# Nanobody substitutions against ribosome-binding factor A

Ribosome-binding factor A is a bacterial protein that helps the small ribosomal subunit mature. The site on this Terrabacteria version comprised β-strands with neighboring loops and helices.

Target sequence: MAKVRVGRVGEQIKKELSQILQAELKDPRVGFITVTGVDVTNDLSQAKVFLSVLGTEQQKEESLKAIAKATGFIRSELGKRIRLRITPELQFQIDSSIEYGSRIDQLLHKIQEDGNPNV

Starting nanobody: QVQLQESGGGLVQAGGSLRLSCAASGNSFRLIMAGWYRQAPGKERELVAGINIAGITQYADSVKGRFTISRDNAKNTVYLQMNSLKPEDTAVYYCAVVATYYSHRGKLYQYWGQGTQVTVSS

Backbone model:
């Protein structure tokens, strides 16, 4: 069995998913996204895909839901483009780092938001 | 800390043109994504155009063929050229960017501009 470096597979998946998500999805709720990272399990059976989505928090949630609904299609397209025996299962999630507003407004927004301070 | 400075809005007659600019300033950052959103009264903020670090663009269907987004990486500035303007384009236009800092690799920060009013008269 040929051993494939997990990092190489992750980078290849990142490249192919970037193209698939930009070119092959027709749902407008997907919005404008960038694949920022892919973590693949050592056995290559699962891939965690991190996304940056430009938009409001509601638009980011709608984008993720639309992408999740299209996971089967996306995985099928990925399988046509990579040369692995089995295509990894995909889990999509939003990259966790988000700041809002100007430098000083970030502190004020924390005070103004009831019980949900932003980073 | 990235700061955004928008300019170029105003009042224009239908059929006219405007060019919006959004200059990002700060220390040791890169723009991963940038875009323009607009919000008309009583409506949700909607994506008008986006551009990422690879130069890939996306447009709302309502502006395709009329608007062009571009970026000048040397100036960290994003532009929206708006041609053949219609009264329906009247809105506050917001610049939005996603940036990463060299000191915080792998972390992404989104910033919104203050907004600039675009009014297209009949």
């Amino acid at each position: 069995m040929a051993k494939v470096r997990v990092g190489r597979v992750g980078e290849q998946i990142k490249k192919e998913l970037s193209q698939i998500l930009q070119a092959e999805l027709k749902d407008p709720r997907v919005g404008f996204i960038t694949v920022t990272g892919v973590d693949v399990t050592n056995d290559l059976s699962q891939a965690k895909v991190f996304l940056s989505v430009l938009g409001t928090e509601q638009q980011k949630e709608e984008s993720l839901k639309a992408i999740a609904k299209a996971t089967g299609f996306i995985r099928s397209e990925l399988g046509k483009r990579i040369r692995l025996r089995i295509t990894p299962e995909l889990q999509f999630q939003i990259d966790s780092s988000i700041e809002y507003g100007s430098r000083i407004d970030q502190l004020l927004h924390k005070i103004q938001e009831d019980g949900n301070p932003n980073v | 800390q990235v700061q955004l400075q928008e300019s170029g809005g105003g009042l224009v007659q239908a059929g006219g043109s405007l060019r919006l600019s959004c200059a990002a300033s700060g220390n040791s950052f890169r723009l991963i994504m940038a875009g323009w959103y607009r919000q008309a009264p009583g409506k949700e903020r909607e994506l008008v155009a986006g551009i990422n670090i690879a130069g890939i663009t996306q447009y709302a269907d309502s502006v395709k063929g009329r608007f062009t987004i571009s970026r000048d990486n040397a100036k960290n500035t994003v532009y929206l050229q708006m041609n053949s303007l219609k009264p329906e384009d009247t809105a506050v236009y917001y610049c939005a960017v996603v940036a990463t800092y060299y000191s915080h690799r792998g972390k992404l920060y989104q910033y919104w501009g203050q907004g600039t009013q675009v009014t297209v008269s009949s």

Each chain is numbered sequentially, without an antibody numbering scheme. All structures and binding effects described here were computed, not measured.

Initially, the nanobody's CDR1 and CDR2 loops gathered around target F32, while its framework and CDR3 met target L54 and G55. Each variant was compared with the baseline, the best design up to that point. Substitutions always refer to the nanobody.

## 1. I56L

I56L was annotated as affinity-neutral in the prediction. In CDR2, isoleucine had rested against target Q22, whereas leucine only grazed target S18, Q22 and F32. Framework L47 gained contact with target F32, and nanobody L108 lost its backbone hydrogen bond to target I98. The starting design remained the baseline.

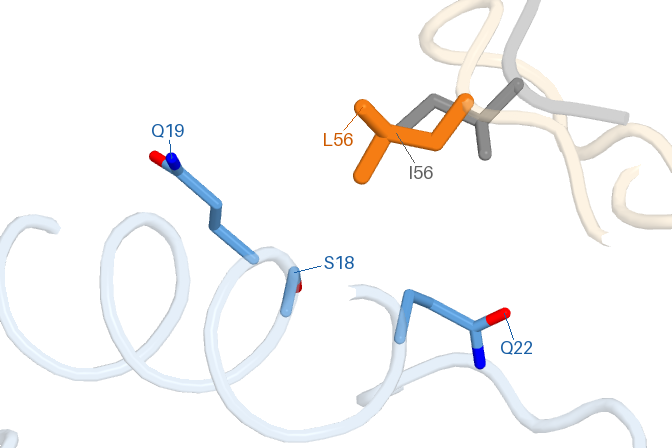
I56L is shown near target S18, Q19 and Q22, with the old side chain gray, the new one orange and target residues blue. The close-ups each come from a single predicted structure, whose polar contacts are dashed; the description keeps to bonds found in a majority of the models.

## 2. V98L + Q110I

V98L + Q110I probably impaired binding, as modelled, and gave no reliable pose. In CDR3, V98 had lightly touched target S52 and L54. Q110 had lain against target L54, hydrogen-bonding to target K60 and the G55 backbone. Isoleucine's side chain cannot make such bonds, a plausible cost, although the larger leucine may also have contributed.

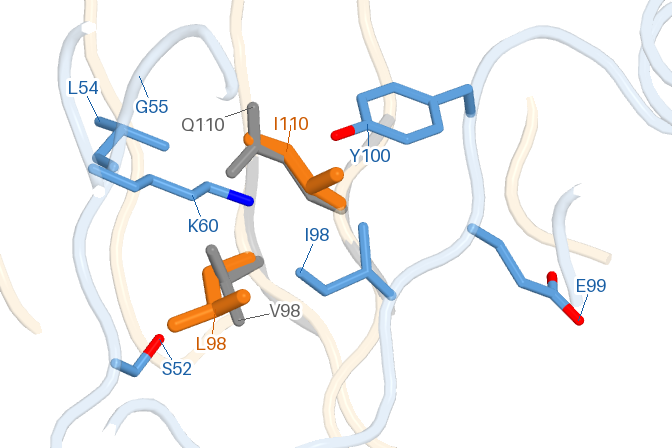
V98L + Q110I is overlaid on the earlier pose, near target S52, L54, G55 and K60.

## 3. G106K + Y109S

The takeaway for G106K + Y109S was that predicted binding held steady. In CDR3, G106 had skimmed target D95, while lysine reached target G101. Neither residue at position 109 made lasting contact. As the nanobody shifted, its L108 exchanged target T36 and the I98 backbone bond for target Y100 and I104, suggesting an adaptable edge of the interface.

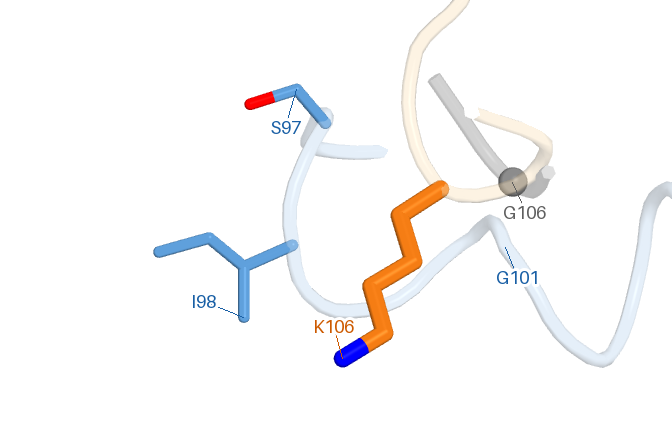
G106K is shown near target S97, I98 and G101, with the old binder overlaid on the new pose.

## 4. A96S + Y109T

A96S + Y109T was computed to be affinity-neutral. The more polar serine loosened CDR3 position 96's contact with hydrophobic target L54, and position 109 remained unengaged. In the altered pose, nanobody N52 gained a hydrogen bond to target T34, while CDR3 lost contacts with target S97 and I98.

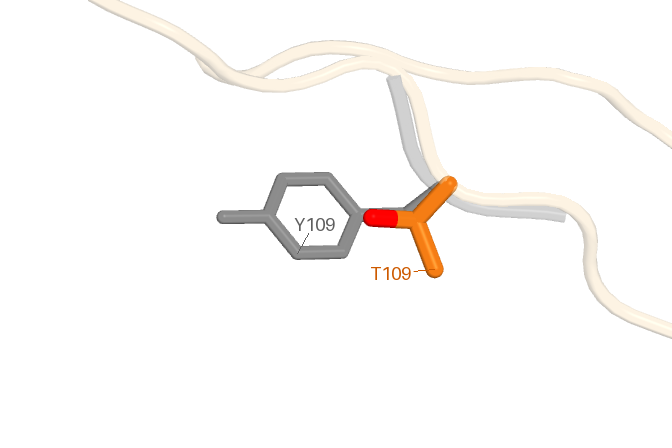
Y109T is shown with the old binder overlaid on the new pose and no target residue close enough to draw.

## 5. N52D + Q58R

N52D + Q58R probably made no difference to modelled binding. Both CDR2 positions stayed against target F32. Arginine preserved glutamine's hydrogen bond to the target G31 backbone and added one to that of L25. However, the nanobody moved, and framework Y37 lost its bond to the target G55 backbone, possibly offsetting the gain.

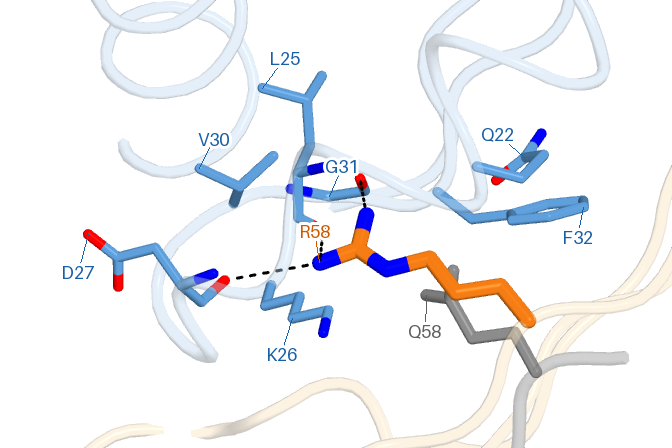
Q58R is shown near target L25, V30, G31 and F32.

## 6. M33Y + K107Y

For M33Y + K107Y, predicted binding deteriorated sharply, and no dependable pose emerged. M33 in CDR1 had fitted against target F32, I33, T34 and S52, and K107 in CDR3 against target S97. A rigid aromatic ring may have crowded the strands that flexible methionine accommodated, but neither substitution was tested alone.

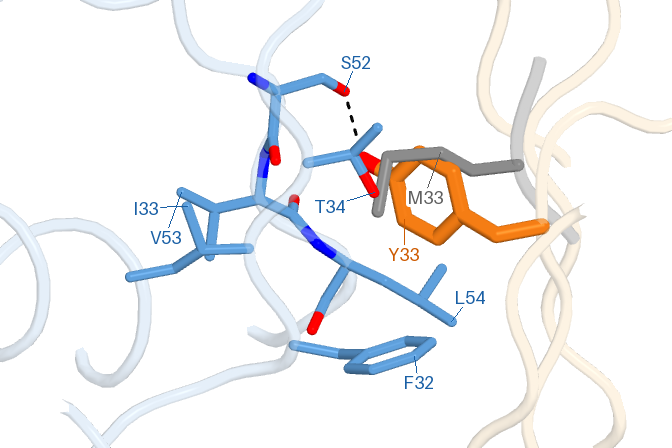
M33Y is shown near target F32, I33, T34, S52 and L54.

## 7. M33L + I56Q

M33L + I56Q was predicted to be affinity-reducing and could not be placed confidently. It put a branched side chain against the target strands and a polar one beside target Q22. Leucine resembles methionine in size but is less adaptable in shape, which may have mattered, though I56Q could have shared responsibility.

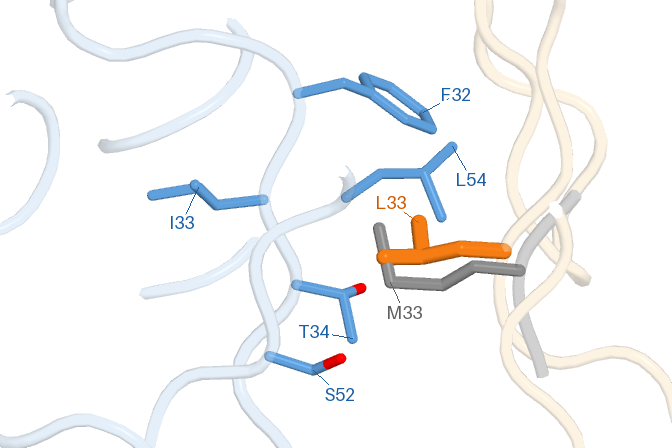
M33L is shown near target F32, I33, T34, S52 and L54.

## 8. A34E + Q58R

A34E + Q58R probably left modelled binding unchanged. At CDR1 position 34, glutamate made only glancing contact with target F32 and L54, as alanine had. In a shifted pose, R58 stayed against target F32 and hydrogen-bonded to the target V30 and G31 backbones. Again, an extra bond brought no evident advantage.

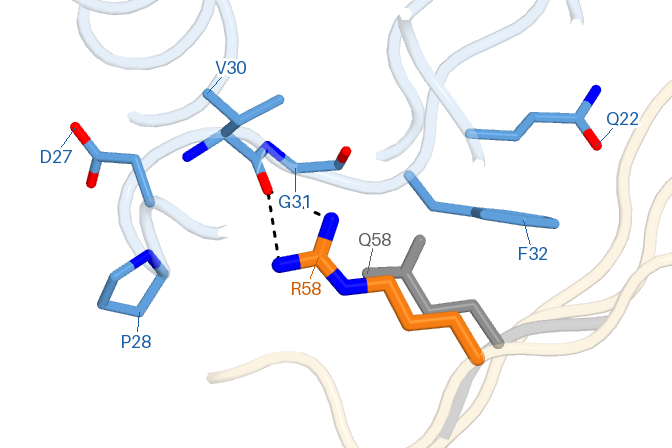
Q58R is shown near target D27, V30, G31 and F32.

## 9. A34M + T100R

With A34M + T100R, predicted binding improved. Methionine, like alanine, scarcely met target F32 and L54. In CDR3, arginine brushed target T36, where threonine had made no steady contact. Nanobody N52 gained a hydrogen bond to target T34, and nanobody K107 left target S97. These small changes did not clearly explain the gain. Both substitutions entered the baseline.

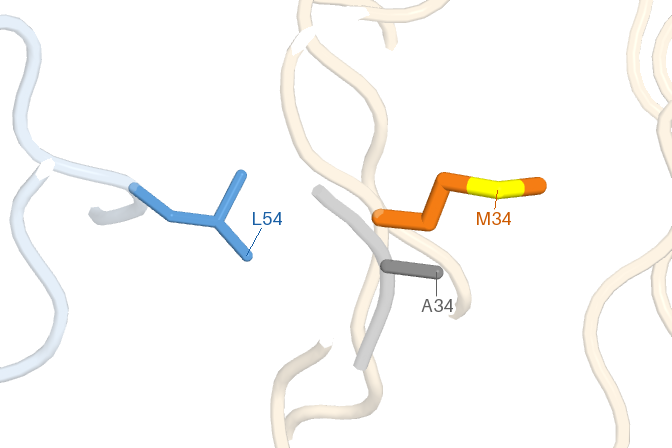
A34M is shown near target L54.

## 10. M33L + Q58R

M33L + Q58R was computed to be strongly affinity-reducing, with no trustworthy pose. M33 had contacted both target strands, now including L54, and Q58 had bonded to the target G31 backbone. Because Q58R had been tolerated twice and M33L had already accompanied a decline, leucine was the likelier cause.

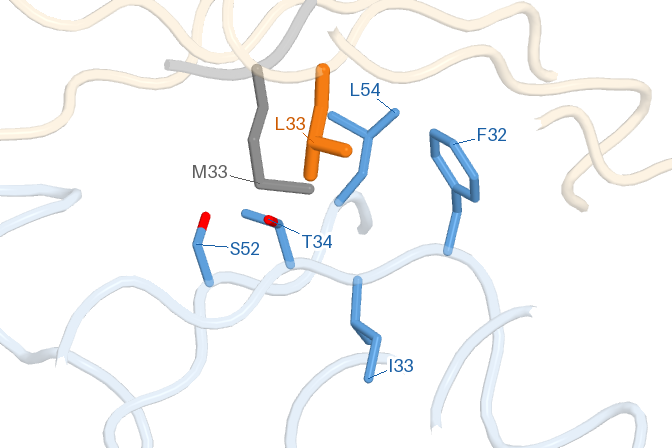
M33L is shown beside target F32, I33, T34, S52 and L54.

## 11. A54D + Q58K

A54D + Q58K probably improved binding, according to the prediction. CDR2 position 54 made no steady contact before or after. Lysine at 58 replaced glutamine's bond to the target G31 backbone with one to V30 and lay along target G31 and F32. Its long chain and terminal amine plausibly suited that loop, but the substitutions were not separated. Both joined the baseline.

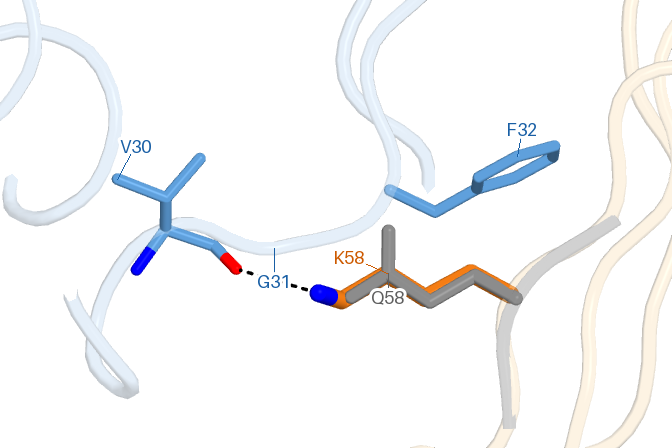
Q58K is shown near target V30, G31 and F32, with the old binder overlaid on the new pose.

## 12. G50M + R100K

The takeaway for G50M + R100K was that predicted binding deteriorated greatly. In CDR2, G50 had only grazed target F32, whereas methionine pressed against target F32 and L54, and the nanobody moved. Baseline R100 had by now formed a salt bridge with target D95, which the shorter lysine did not preserve. Crowding, the lost bridge or both could have been responsible.

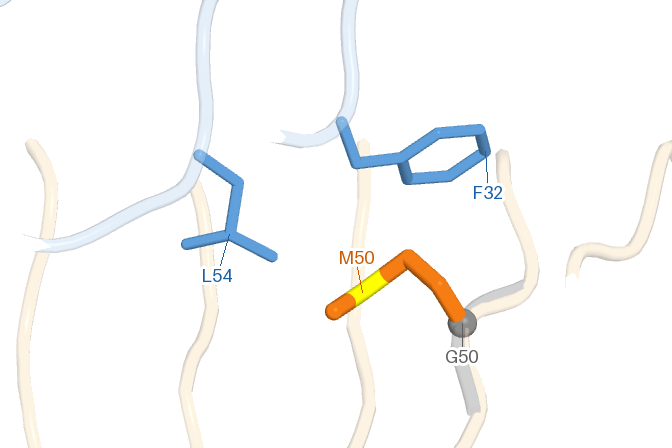
G50M is shown near target F32 and L54, with the old binder overlaid on the new pose.

## 13. N52Y + L108Q

N52Y + L108Q was annotated as affinity-reducing in the prediction. Tyrosine exchanged asparagine's hydrogen bond to target T34 for one to the target I33 backbone. Glutamine left L108's partner, target D95, and bonded to target T34 and the V35 backbone. The nanobody shifted, and its M33 lost target S52 and V53, so the new bonds may have come at the expense of overall fit.

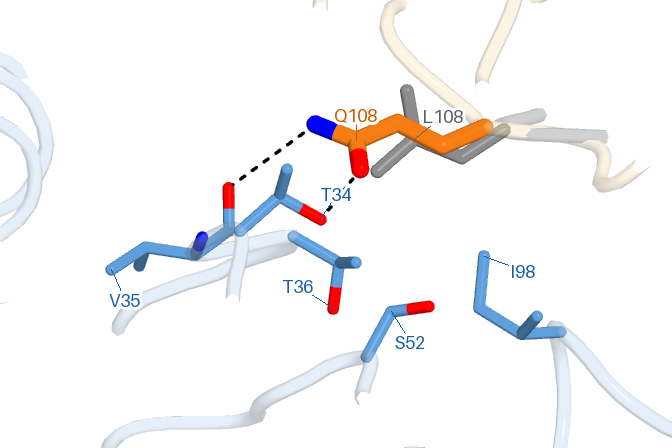
L108Q is shown near target T34, V35, T36 and I98, with the old binder overlaid on the new pose.

## 14. N52Y + Q110W

N52Y + Q110W probably impaired modelled binding severely, leaving the pose uncertain. Large aromatics replaced two amides: N52, bonded to target T34, and Q110, bonded to target G55 and K60. Each position had now been changed in two declining variants, suggesting that compact polar groups suited them, though neither effect was isolated.

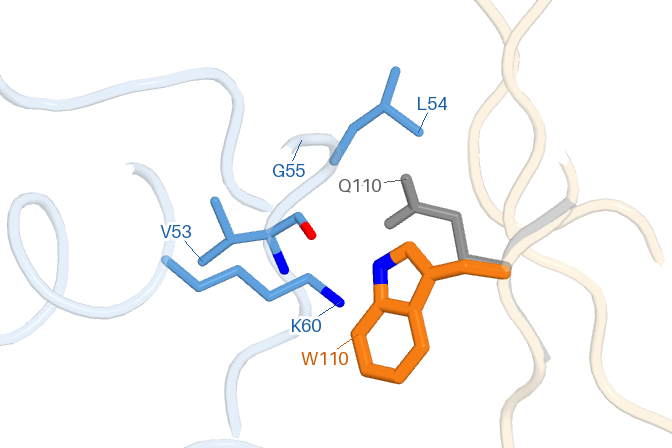
Q110W is overlaid on the earlier pose, near target V53, L54, G55 and K60.

## 15. K58R

With K58R, predicted binding held steady. Arginine kept lysine's contact with target F32 and bond to the V30 backbone, and added a bond to the G31 backbone as the pose adjusted. Either long, positive side chain appeared to serve, and lysine was retained.

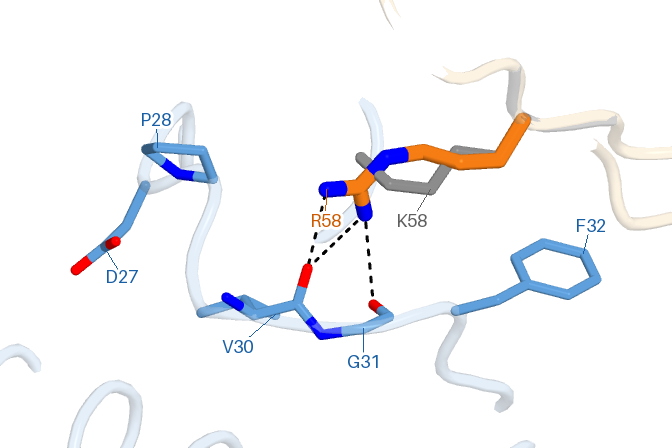
K58R is shown near target V30, G31 and F32, with the old binder overlaid on the new pose.

## 16. M33S

M33S was predicted to be affinity-enhancing. Methionine had spanned target F32 to T34 and S52 to L54, while serine touched only F32. Elsewhere, nanobody D54 formed a salt bridge with target K14, and the nanobody T57 backbone bonded to target Q22. Removing bulk may have let CDR2 settle against the target helix, consistent with the declines seen in leucine and tyrosine variants. M33S entered the baseline.

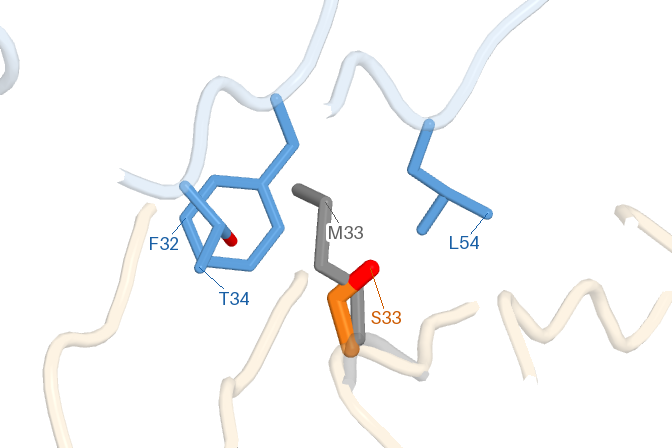
M33S is shown near target F32, T34 and L54, with the old binder overlaid on the new pose.

## 17. S33T + Y109R

S33T + Y109R probably made no difference to computed binding. In an adjusted pose, threonine kept serine's contact with target F32, reached target L54 and hydrogen-bonded to target T34. Arginine lost tyrosine's faint contact with target I98. Position 33 thus seemed to accept either small hydroxyl side chain, and the baseline was unchanged.

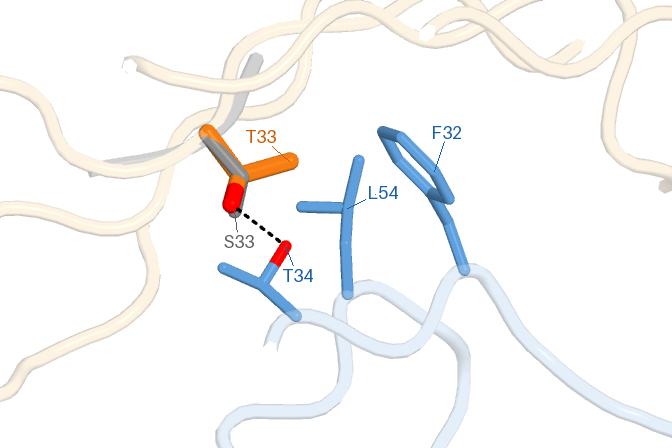
S33T is shown near target F32, T34 and L54, with the old binder overlaid on the new pose.

## What the predictions favored

The best design carried M33S, A34M, A54D, Q58K and T100R. It had a confidently modelled interface and far better predicted binding than the start.

Final nanobody: QVQLQESGGGLVQAGGSLRLSCAASGNSFRLISMGWYRQAPGKERELVAGINIDGITKYADSVKGRFTISRDNAKNTVYLQMNSLKPEDTAVYYCAVVARYYSHRGKLYQYWGQGTQVTVSS

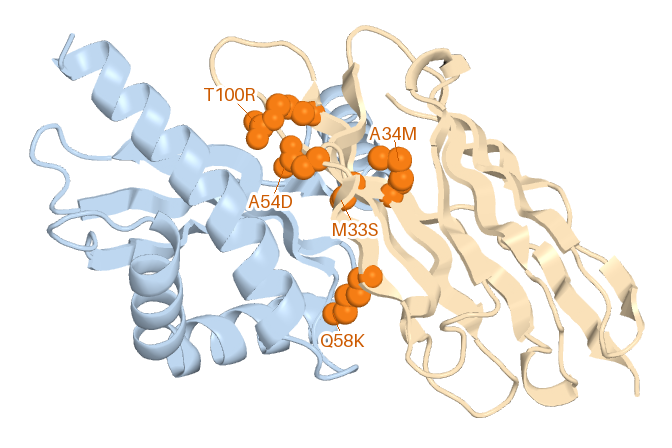
The final complex is shown with the target pale blue, the binder pale orange and side chains differing from the start as orange spheres.

Target F32 and L54 were central to the modelled interface. Around F32, the predictions favored a small serine or threonine at nanobody position 33, a compact polar residue at 52, and lysine or arginine at 58 to reach the target loop backbone. Around target L54, they retained nanobody A96 and V98, with Y37 and Q110 supplying hydrogen bonds. Complementary charges completed the interface: nanobody D54 with target K14, and nanobody R100 with target D95.

Nanobody positions 34 and 109 tolerated varied chemistry. The predictions disfavored variants with leucine or tyrosine at 33, methionine at 50, tyrosine at 52 or hydrophobic replacements for Q110, although all were tested in pairs. Overall, they favored leaving room over the target strands and placing polar partners around them, rather than simply adding contacts.